Student: The target is the necrosis-inducing factor domain-containing protein from Purpureocillium lilacinum.

Target sequence: MRCGATFAVVGLAAGPVSAWLFSSNPTSKPLTARHSYFRPSDEATGICQESSWSYGTRKRAQVSDCVALADDLTARNGTYYVGNFDTRDYHVPVASHGSCTLGFSYLEQENGTEGFWAVGDKDVAGIVKEAVQRLGRNEMIAGVGTTLCQYDKSRMRYMVWRIWDASEG

Starting minibinder: MKEPTEEQKKQLKKLLEKELGENMDENIKQFEENGDDKVKSPVAIIKREIFKEYKEKKKKKEQ

Computed backbone of the complex, before any changes:
């Protein structure tokens, strides 16, 4: 019987390690600074106000992976800028851990939007933590919500977040 | 002041209709089980409106 290195490599190479290999570009189009970027800061940031919480229909992620994702997000101080959504049914992923991906979008049927929403590190971590509490069922979760965040420095505007399993493609 | 404008409420309702419509019956069930039907936030108020409209449409189709 061969050593387990091949099996372990397949497990590592199949997805988890490749999450950072794809960076913010998980599938089709570059998710460069055009759609999201992160600005670090010395202090934690919270700039979104409210969110809705609904069951999503995308592939469910493991709750344990989403708990780990929330821990990852809590360890970073700064602001995520997410926007310039195009007209396709497109979700901009901003963070992942294992099976759990957090991403953002706007209205799927509209022409694209120019400009960026600002979402603080406390906001993204809070979204994942709260979604686990409200929407976790049978150790699995798929969530969707609408949250009010800063837009264009001077306004507040609703945007959509999603939590789903993007690890299999 | 943190109250949404009328334009923001209109956009919020449109977004929530799409969000909730993916799984309306389950979203109603969870909303009631979590006690969110007692919350006075703009999101909760608009969700109640959407759920009321859905239930009324369902009654008319059953008649």
């Amino acid at each position: 019987m061969r050593c387990g290195a091949t099996f372990a490599v397949v497990g590592l190479a199949a997805g988890p390690v490749s999450a950072w290999l794809f960076s913010s570009n998980p599938t089709s189009k570059p998710l460069t600074a055009r759609h999201s970027y992160f600005r670090p800061s010395d202090e934690a940031t919270g700039i979104c106000q409210e969110s809705s919480w609904s069951y999503g229909t995308r592939k469910r992620a493991q709750v344990s992976d989403c708990v780990a994702l929330a821990d990852d997000l809590t360890a970073r101080n700064g602001t995520y800028y997410v926007g310039n959504f195009d007209t396709r049914d497109y979700h901009v992923p901003v963070a992942s851990h294992g099976s759990c991906t957090l991403g953002f979008s706007y209205l799927e049927q509209e022409n694209g939007t120019e400009g960026f929403w600002a979402v603080g590190d406390k906001d993204v971590a809070g979204i994942v933590k709260e979604a686990v509490q409200r929407l976790g069922r049978n150790e699995m979760i798929a969530g969707v919500g609408t949250t009010l965040c800063q837009y264009d420095k001077s306004r507040m505007r609703y945007m959509v977040w999603r939590i789903w399993d993007a690890s299999e493609g | 002041m943190k109250e949404p404008t009328e334009e923001q409420k209109k956009q919020l309702k449109k977004l929530l209709e799409k969000e909730l419509g993916e799984n309306m019956d389950e979203n109603i069930k969870q909303f009631e089980e979590n006690g969110d039907d007692k919350v006075k936030s703009p999101v909760a108020i608009i969700k109640r409106e959407i759920f009321k409209e859905y239930k009324e449409k369902k009654k008319k189709k059953e008649q």

Nothing here is measured, as every structure and every effect on binding comes from computation. What does L12A/L16V/K47R do to the binder?

Tutor: It gives a predicted loss. Two leucines in helix 1 shrink, and helix 3 keeps its positive charge. Neither this mutant nor the starting design docks convincingly, so contacts cannot explain the difference. The start remains the parent sequence, the best design so far.

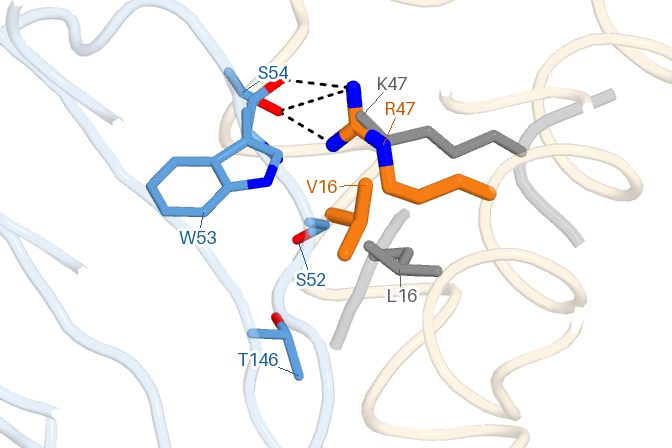
Binder swaps K47R and L16V near target S52, W53, S54 and T146, with old side chains gray, new ones orange and target residues blue. In every panel, a dashed line is a polar contact in that particular model; only those that persist from model to model count as bonds in the text.

Student: What about Q30A/S41T?

Tutor: The predicted effect is about neutral. Trimming a helix 2 glutamine and adding a methyl group to a loop serine leaves the binding position uncertain. The parent sequence stays.

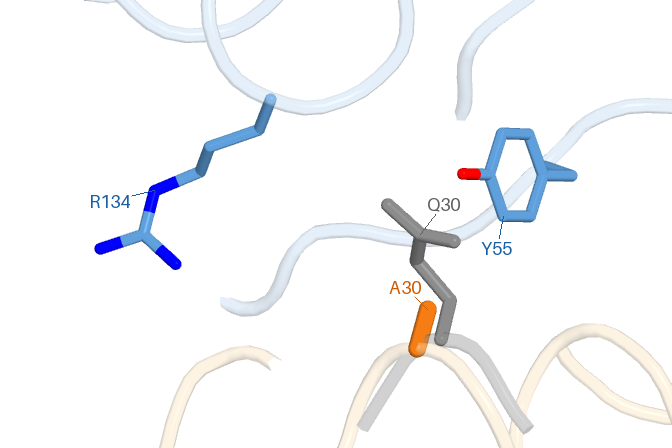
Binder swap Q30A with target Y55 and R134.

Student: And L12V/N27Y?

Tutor: The modelled interaction gets weaker. Position 12 shrinks again and helix 2 acquires an aromatic ring, but there is no reliable pose from which to read a cause.

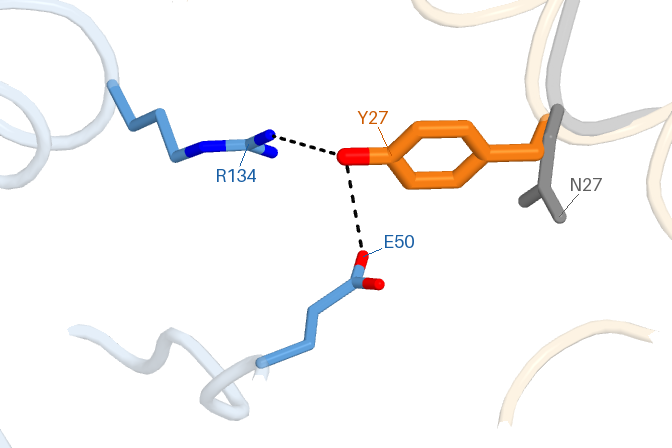
Binder swap N27Y with target E50 and R134.

Student: How does E19L/L20K/E26S fare?

Tutor: Its predicted effect is negative. It removes two acids and puts a charge in place of a helix 1 leucine. Docking is still unresolved, so the reason is unclear.

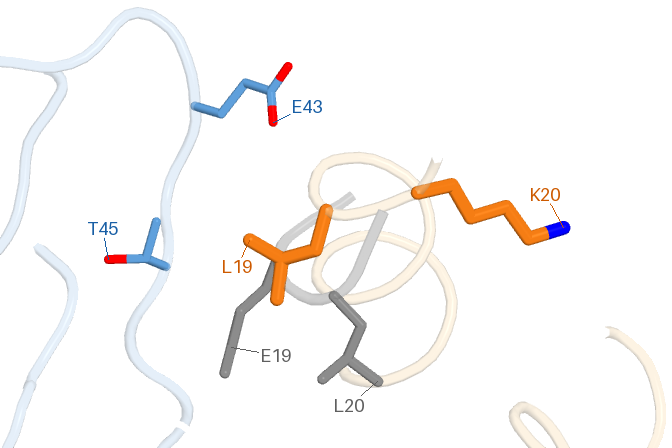
Binder swaps E19L and L20K with target E43 and T45.

Student: What happens with Q11E/E19Q/V43S?

Tutor: This is a predicted gain, and a defined pose appears. In helix 1, binder Q19 rests against target V144, while E11 grazes target R88 and L107. Binder S43, in helix 3, lightly meets target S52. A neutral amide may suit the nonpolar valine better than an acid does, though no swap can be credited alone. This becomes the parent sequence.

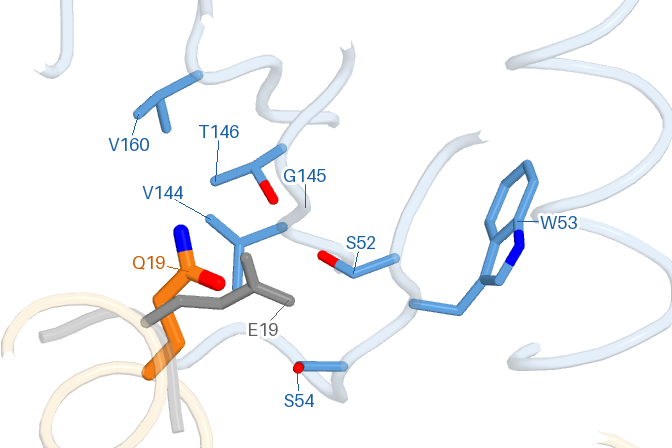
Binder swap E19Q with target V144, G145, T146 and V160.

Student: From there, what does E7Y/L12M/N34D do?

Tutor: It brings a large predicted loss, and the pose dissolves. In the parent sequence, binder E7 has no lasting contact, L12 nestles against target L107, T146 and Y158, and N34 lies against target R134. Methionine may fit that largely nonpolar patch less snugly than leucine, but either other swap could contribute.

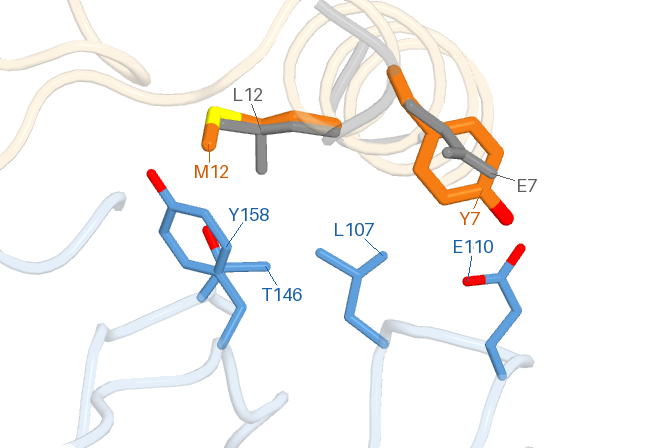
Binder swaps L12M and E7Y with target L107, E110, T146 and Y158.

Student: And L12F/L15H/N27S?

Tutor: The modelled interaction gets much weaker, with no dependable pose. Binder L15 normally sits beside L12, covering target L107, T146 and V160, and rings may fit poorly there. Binder N27 touches target S54 and hydrogen bonds to the Y55 backbone, which the shorter serine may not reach.

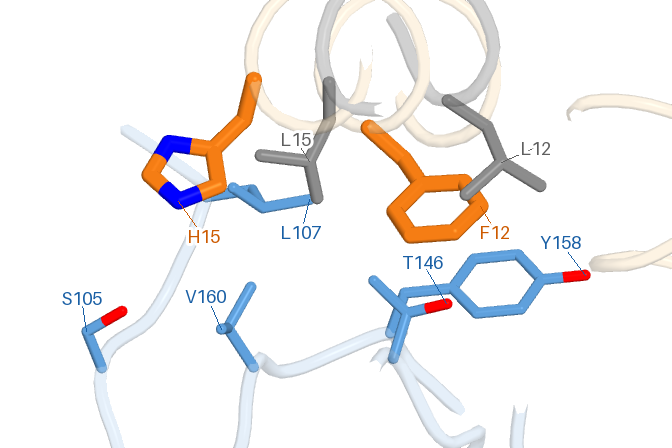
Binder swaps L15H and L12F with target L107, T146, Y158 and V160.

Student: What about L15K/S41T?

Tutor: The predicted effect is strongly negative, and docking becomes uncertain. Lysine brings charge to the patch that binder L15 covers, while threonine adds bulk where binder S41 meets target E50. This pair alone cannot show whether either swap is harmful by itself.

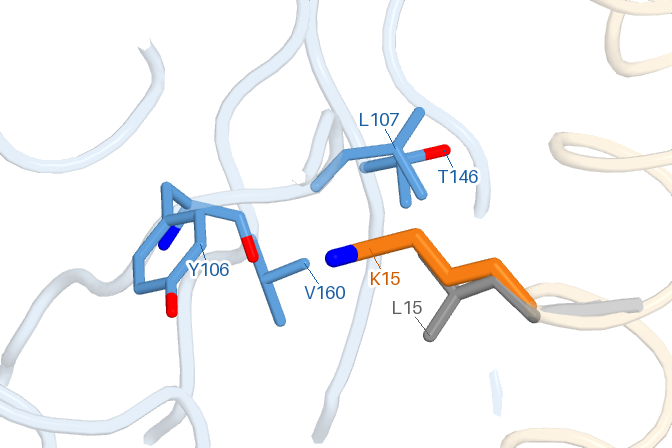
Binder swap L15K with target Y106, L107, T146 and V160.

Student: How does Q8R/E26I turn out?

Tutor: It is a large predicted loss, with no settled pose. Binder Q8 hydrogen bonds to target E108, and binder E26 lies against target Y55. Arginine might seem a natural partner for E108, but its length may spoil the geometry, or the branched isoleucine may sit badly beside the tyrosine.

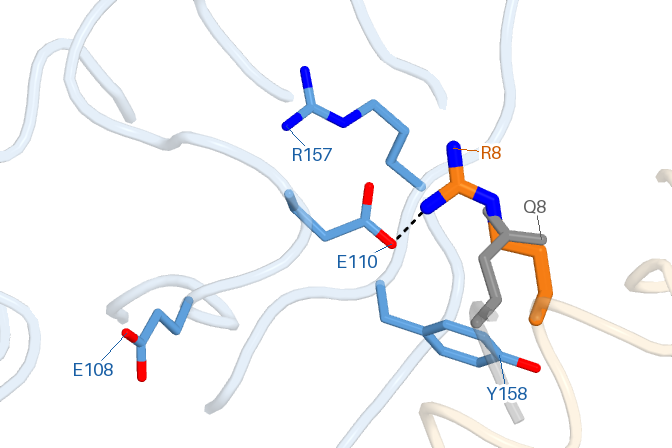
Binder swap Q8R with target E108, E110, R157 and Y158.

Student: What does E11K/D36L/P42K give?

Tutor: A much weaker modelled interaction, without a clear pose. Leucine cannot keep the salt bridge from binder D36 to target R134. E11K reverses a charge near target R88, and P42K removes a rigid proline that brushes target E50 and Y158. Any of these could matter.

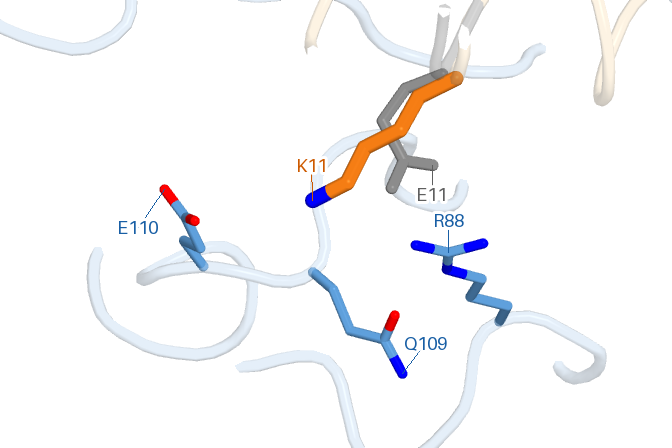
Binder swap E11K with target R88, Q109 and E110.

Student: And L12N/E22L/N34G?

Tutor: Again the predicted loss is large and the pose is lost. Asparagine puts a polar group on the patch around target Y158. Glycine removes the side chain touching target R134 and may loosen helix 2, while E22L alters the contact with target T57.

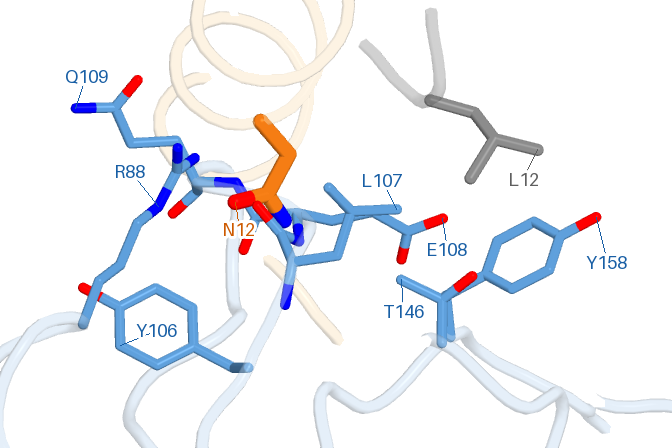
Binder swap L12N with target L107, T146 and Y158.

Student: What is the effect of M1F/D36R?

Tutor: It is predicted to be strongly negative, leaving no trustworthy pose. Binder M1 only skims target Q49 and L148. D36R seems the likelier cause, since it replaces the salt bridge to target R134 with a pairing of like charges.

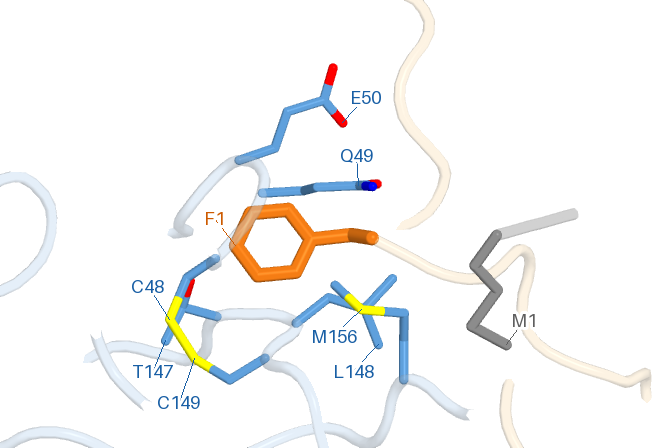
Binder swap M1F with target Q49, E50, L148 and M156.

Student: How about L12F/E26M/N27T?

Tutor: The modelled interaction weakens sharply and no longer has a defined position. Phenylalanine may crowd the site of binder L12, while the helix 2 swaps change residues that hold target S54 and Y55. Their separate effects are unknown.

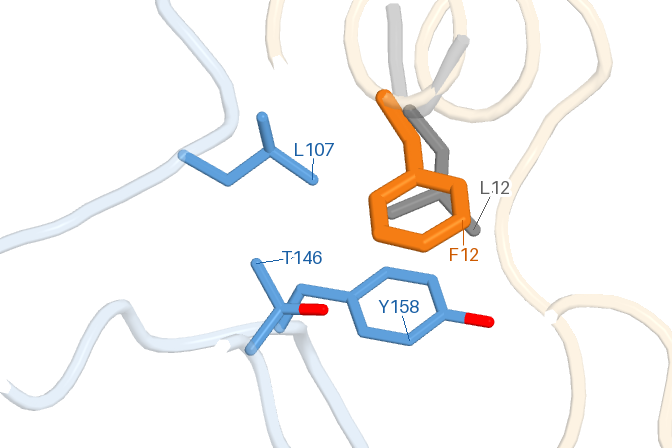
Binder swap L12F with target L107, T146 and Y158.

Student: What happens with Q30A/D36E/S41T?

Tutor: The modelled interaction gets stronger, making this the parent sequence. Binder E36 keeps the salt bridge to target R134, and T41 still meets target E50. Binder A30 stays against target Y55, giving up glutamine's contact with L135 and hydrogen bond to the W53 backbone. Elsewhere, binder Q8 gains a hydrogen bond to the target M156 backbone, and E11 settles against target L107.

The longer acid may let the binder seat better. Q30A/S41T was neutral earlier, but in a different background, so that does not isolate D36E.

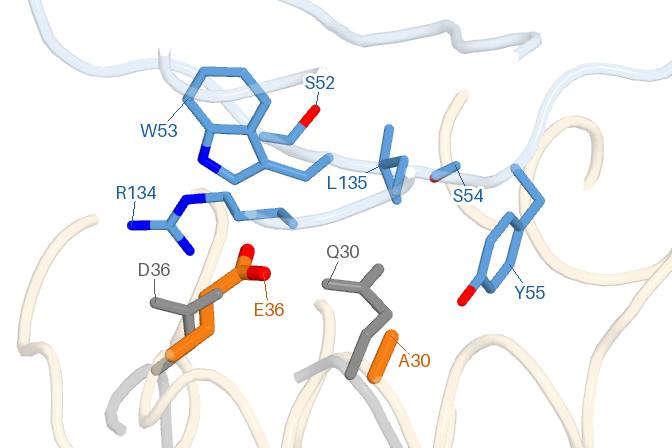
Binder swaps Q30A and D36E with target W53, Y55, R134 and L135.

Student: And Q8V/L12E/N34W?

Tutor: That gives a large predicted loss and no reliable pose. Valine cannot make binder Q8's hydrogen bonds to target E108 and M156. Glutamate puts a charge where L12 lies against target L107 and Y158, and tryptophan is far bulkier than N34, which now hydrogen bonds to the target R134 backbone.

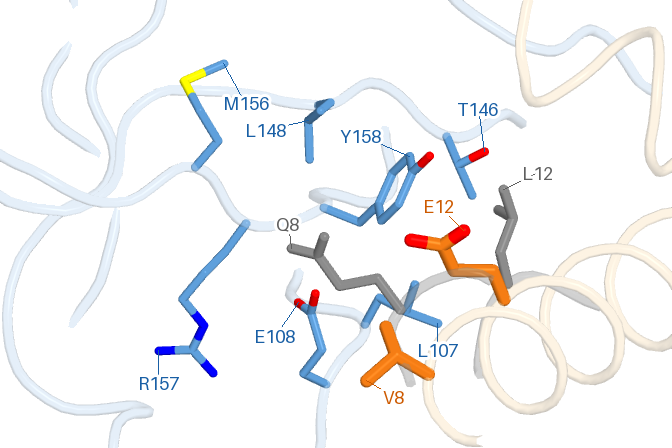
Binder swaps L12E and Q8V with target L107, E108, M156 and Y158.

Student: What does K9L/E17I do?

Tutor: Its predicted effect is positive, and both swaps join the parent sequence. Neither old residue has a steady target contact. Binder L9 now just reaches target Y158, while I17 stays clear of the target. These contacts explain little, though the swaps may help the binder's own packing around helix 1.

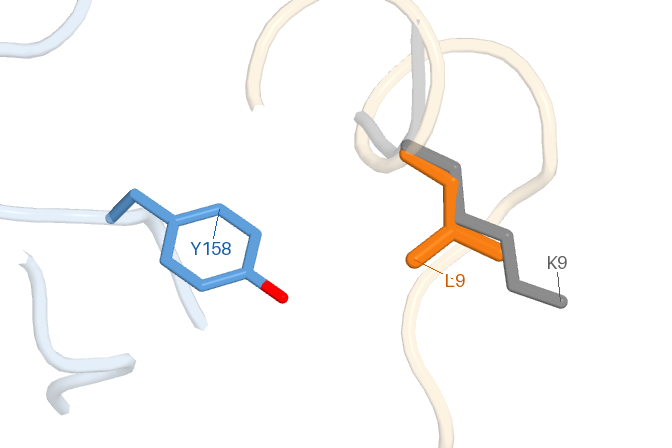
Binder swap K9L with target Y158.

Student: How does L15K/R48K fare?

Tutor: It is a predicted gain and becomes the parent sequence. Binder K15 keeps leucine's contact with target L107, plausibly through its hydrocarbon stem, but loses T146. Binder E11 shifts from target L107 to E108 and hydrogen bonds to the Q109 backbone, while binder P42 closes against target E50. Position 48 has no steady target contact either way.

L15K was part of a large predicted loss earlier, so its effect seems to depend on the surrounding sequence.

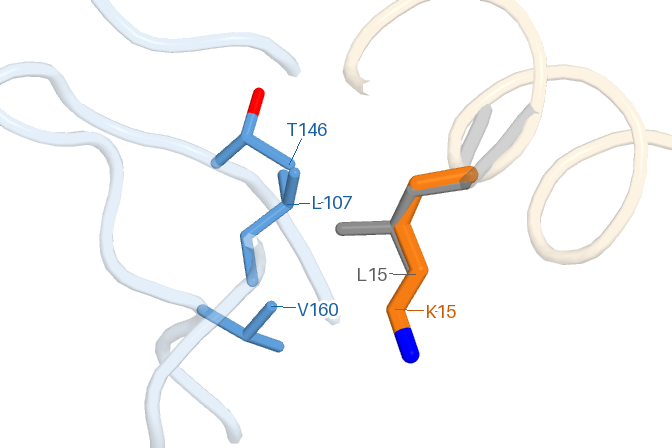
Binder swap L15K with target L107, T146 and V160.

Student: What about E11Q/E36D/S43I?

Tutor: The modelled interaction gets far weaker and the pose disappears. Binder S43 by now hydrogen bonds to target E50 through both backbone and side chain, and touches S52. Isoleucine lacks the hydroxyl and may crowd that polar spot. The other swaps undo earlier changes, neutralizing the acid beside target Q109 and shortening the one paired with R134, so the cause may be shared.

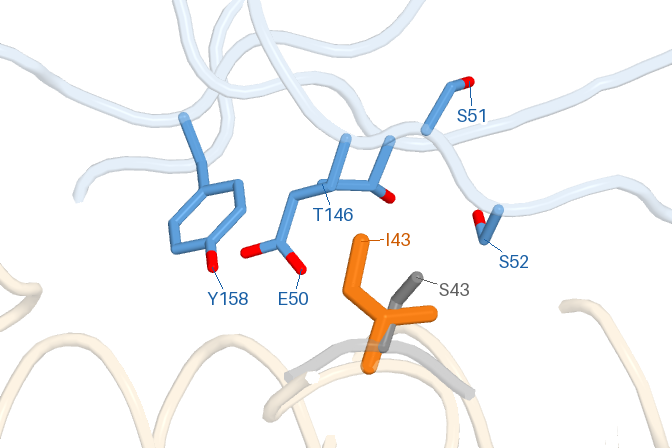
Binder swap S43I with target E50, S51 and S52.

Student: And L9M/E26W?

Tutor: The predicted effect is strongly negative, with no firm pose. Binder L9 makes only slight contact with target Y158, whereas E26 lies against target Y55 and now forms a salt bridge with R137. Tryptophan removes that charge and adds bulk, which makes it the likelier cause.

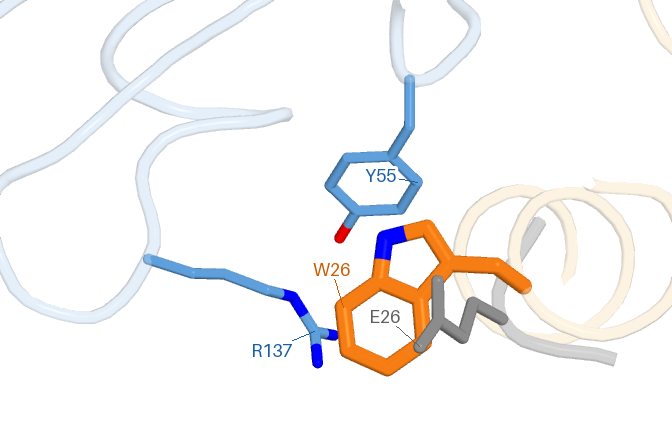
Binder swap E26W with target Y55 and R137.

Student: Which design is best overall?

Tutor: The parent sequence carrying K9L/Q11E/L15K/E17I/E19Q/Q30A/D36E/S41T/V43S/R48K. It shows a large predicted gain over the start, with a confidently modelled interface.

Final sequence: MKEPTEEQLKELKKKLIKQLGENMDENIKAFEENGEDKVKTPSAIIKKEIFKEYKEKKKKKEQ

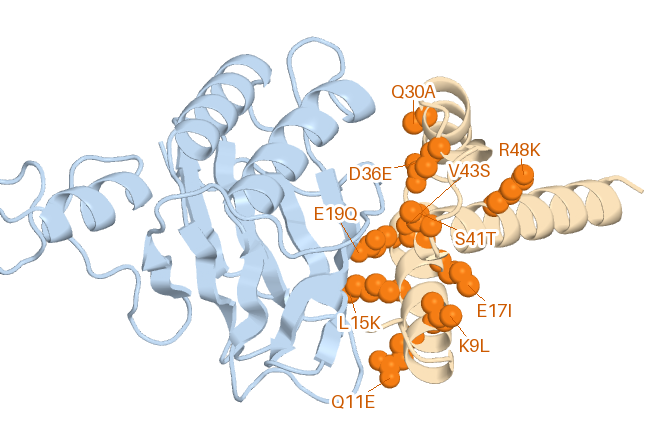
The final complex, with the target pale blue, the binder pale orange and side chains that differ from the start as orange spheres.

Student: So what does this target want from a binder?

Tutor: Along helix 1, the predictions favor leucine at 12 against target T146 and Y158, with Q8 hydrogen bonding to target E108 and the M156 backbone. They also favor E11 by target Q109 and a neutral Q19 on target V144. Position 15 can meet target L107 with leucine or, in a suitable background, lysine.

In helix 2 and the following loop, they favor acids at 26 and 36 for target R137 and R134, and asparagines at 27 and 34 for the target Y55 backbone and R134. Alanine suffices at 30. Around the start of helix 3, small hydroxyl side chains at 41 and 43 suit target E50, with P42 between them.

The predictions argue against replacing L12 or Q8, removing the acids at 26 and 36, or putting a branched hydrophobic residue at 43. Since every mutant combines swaps, each of these preferences is an inference.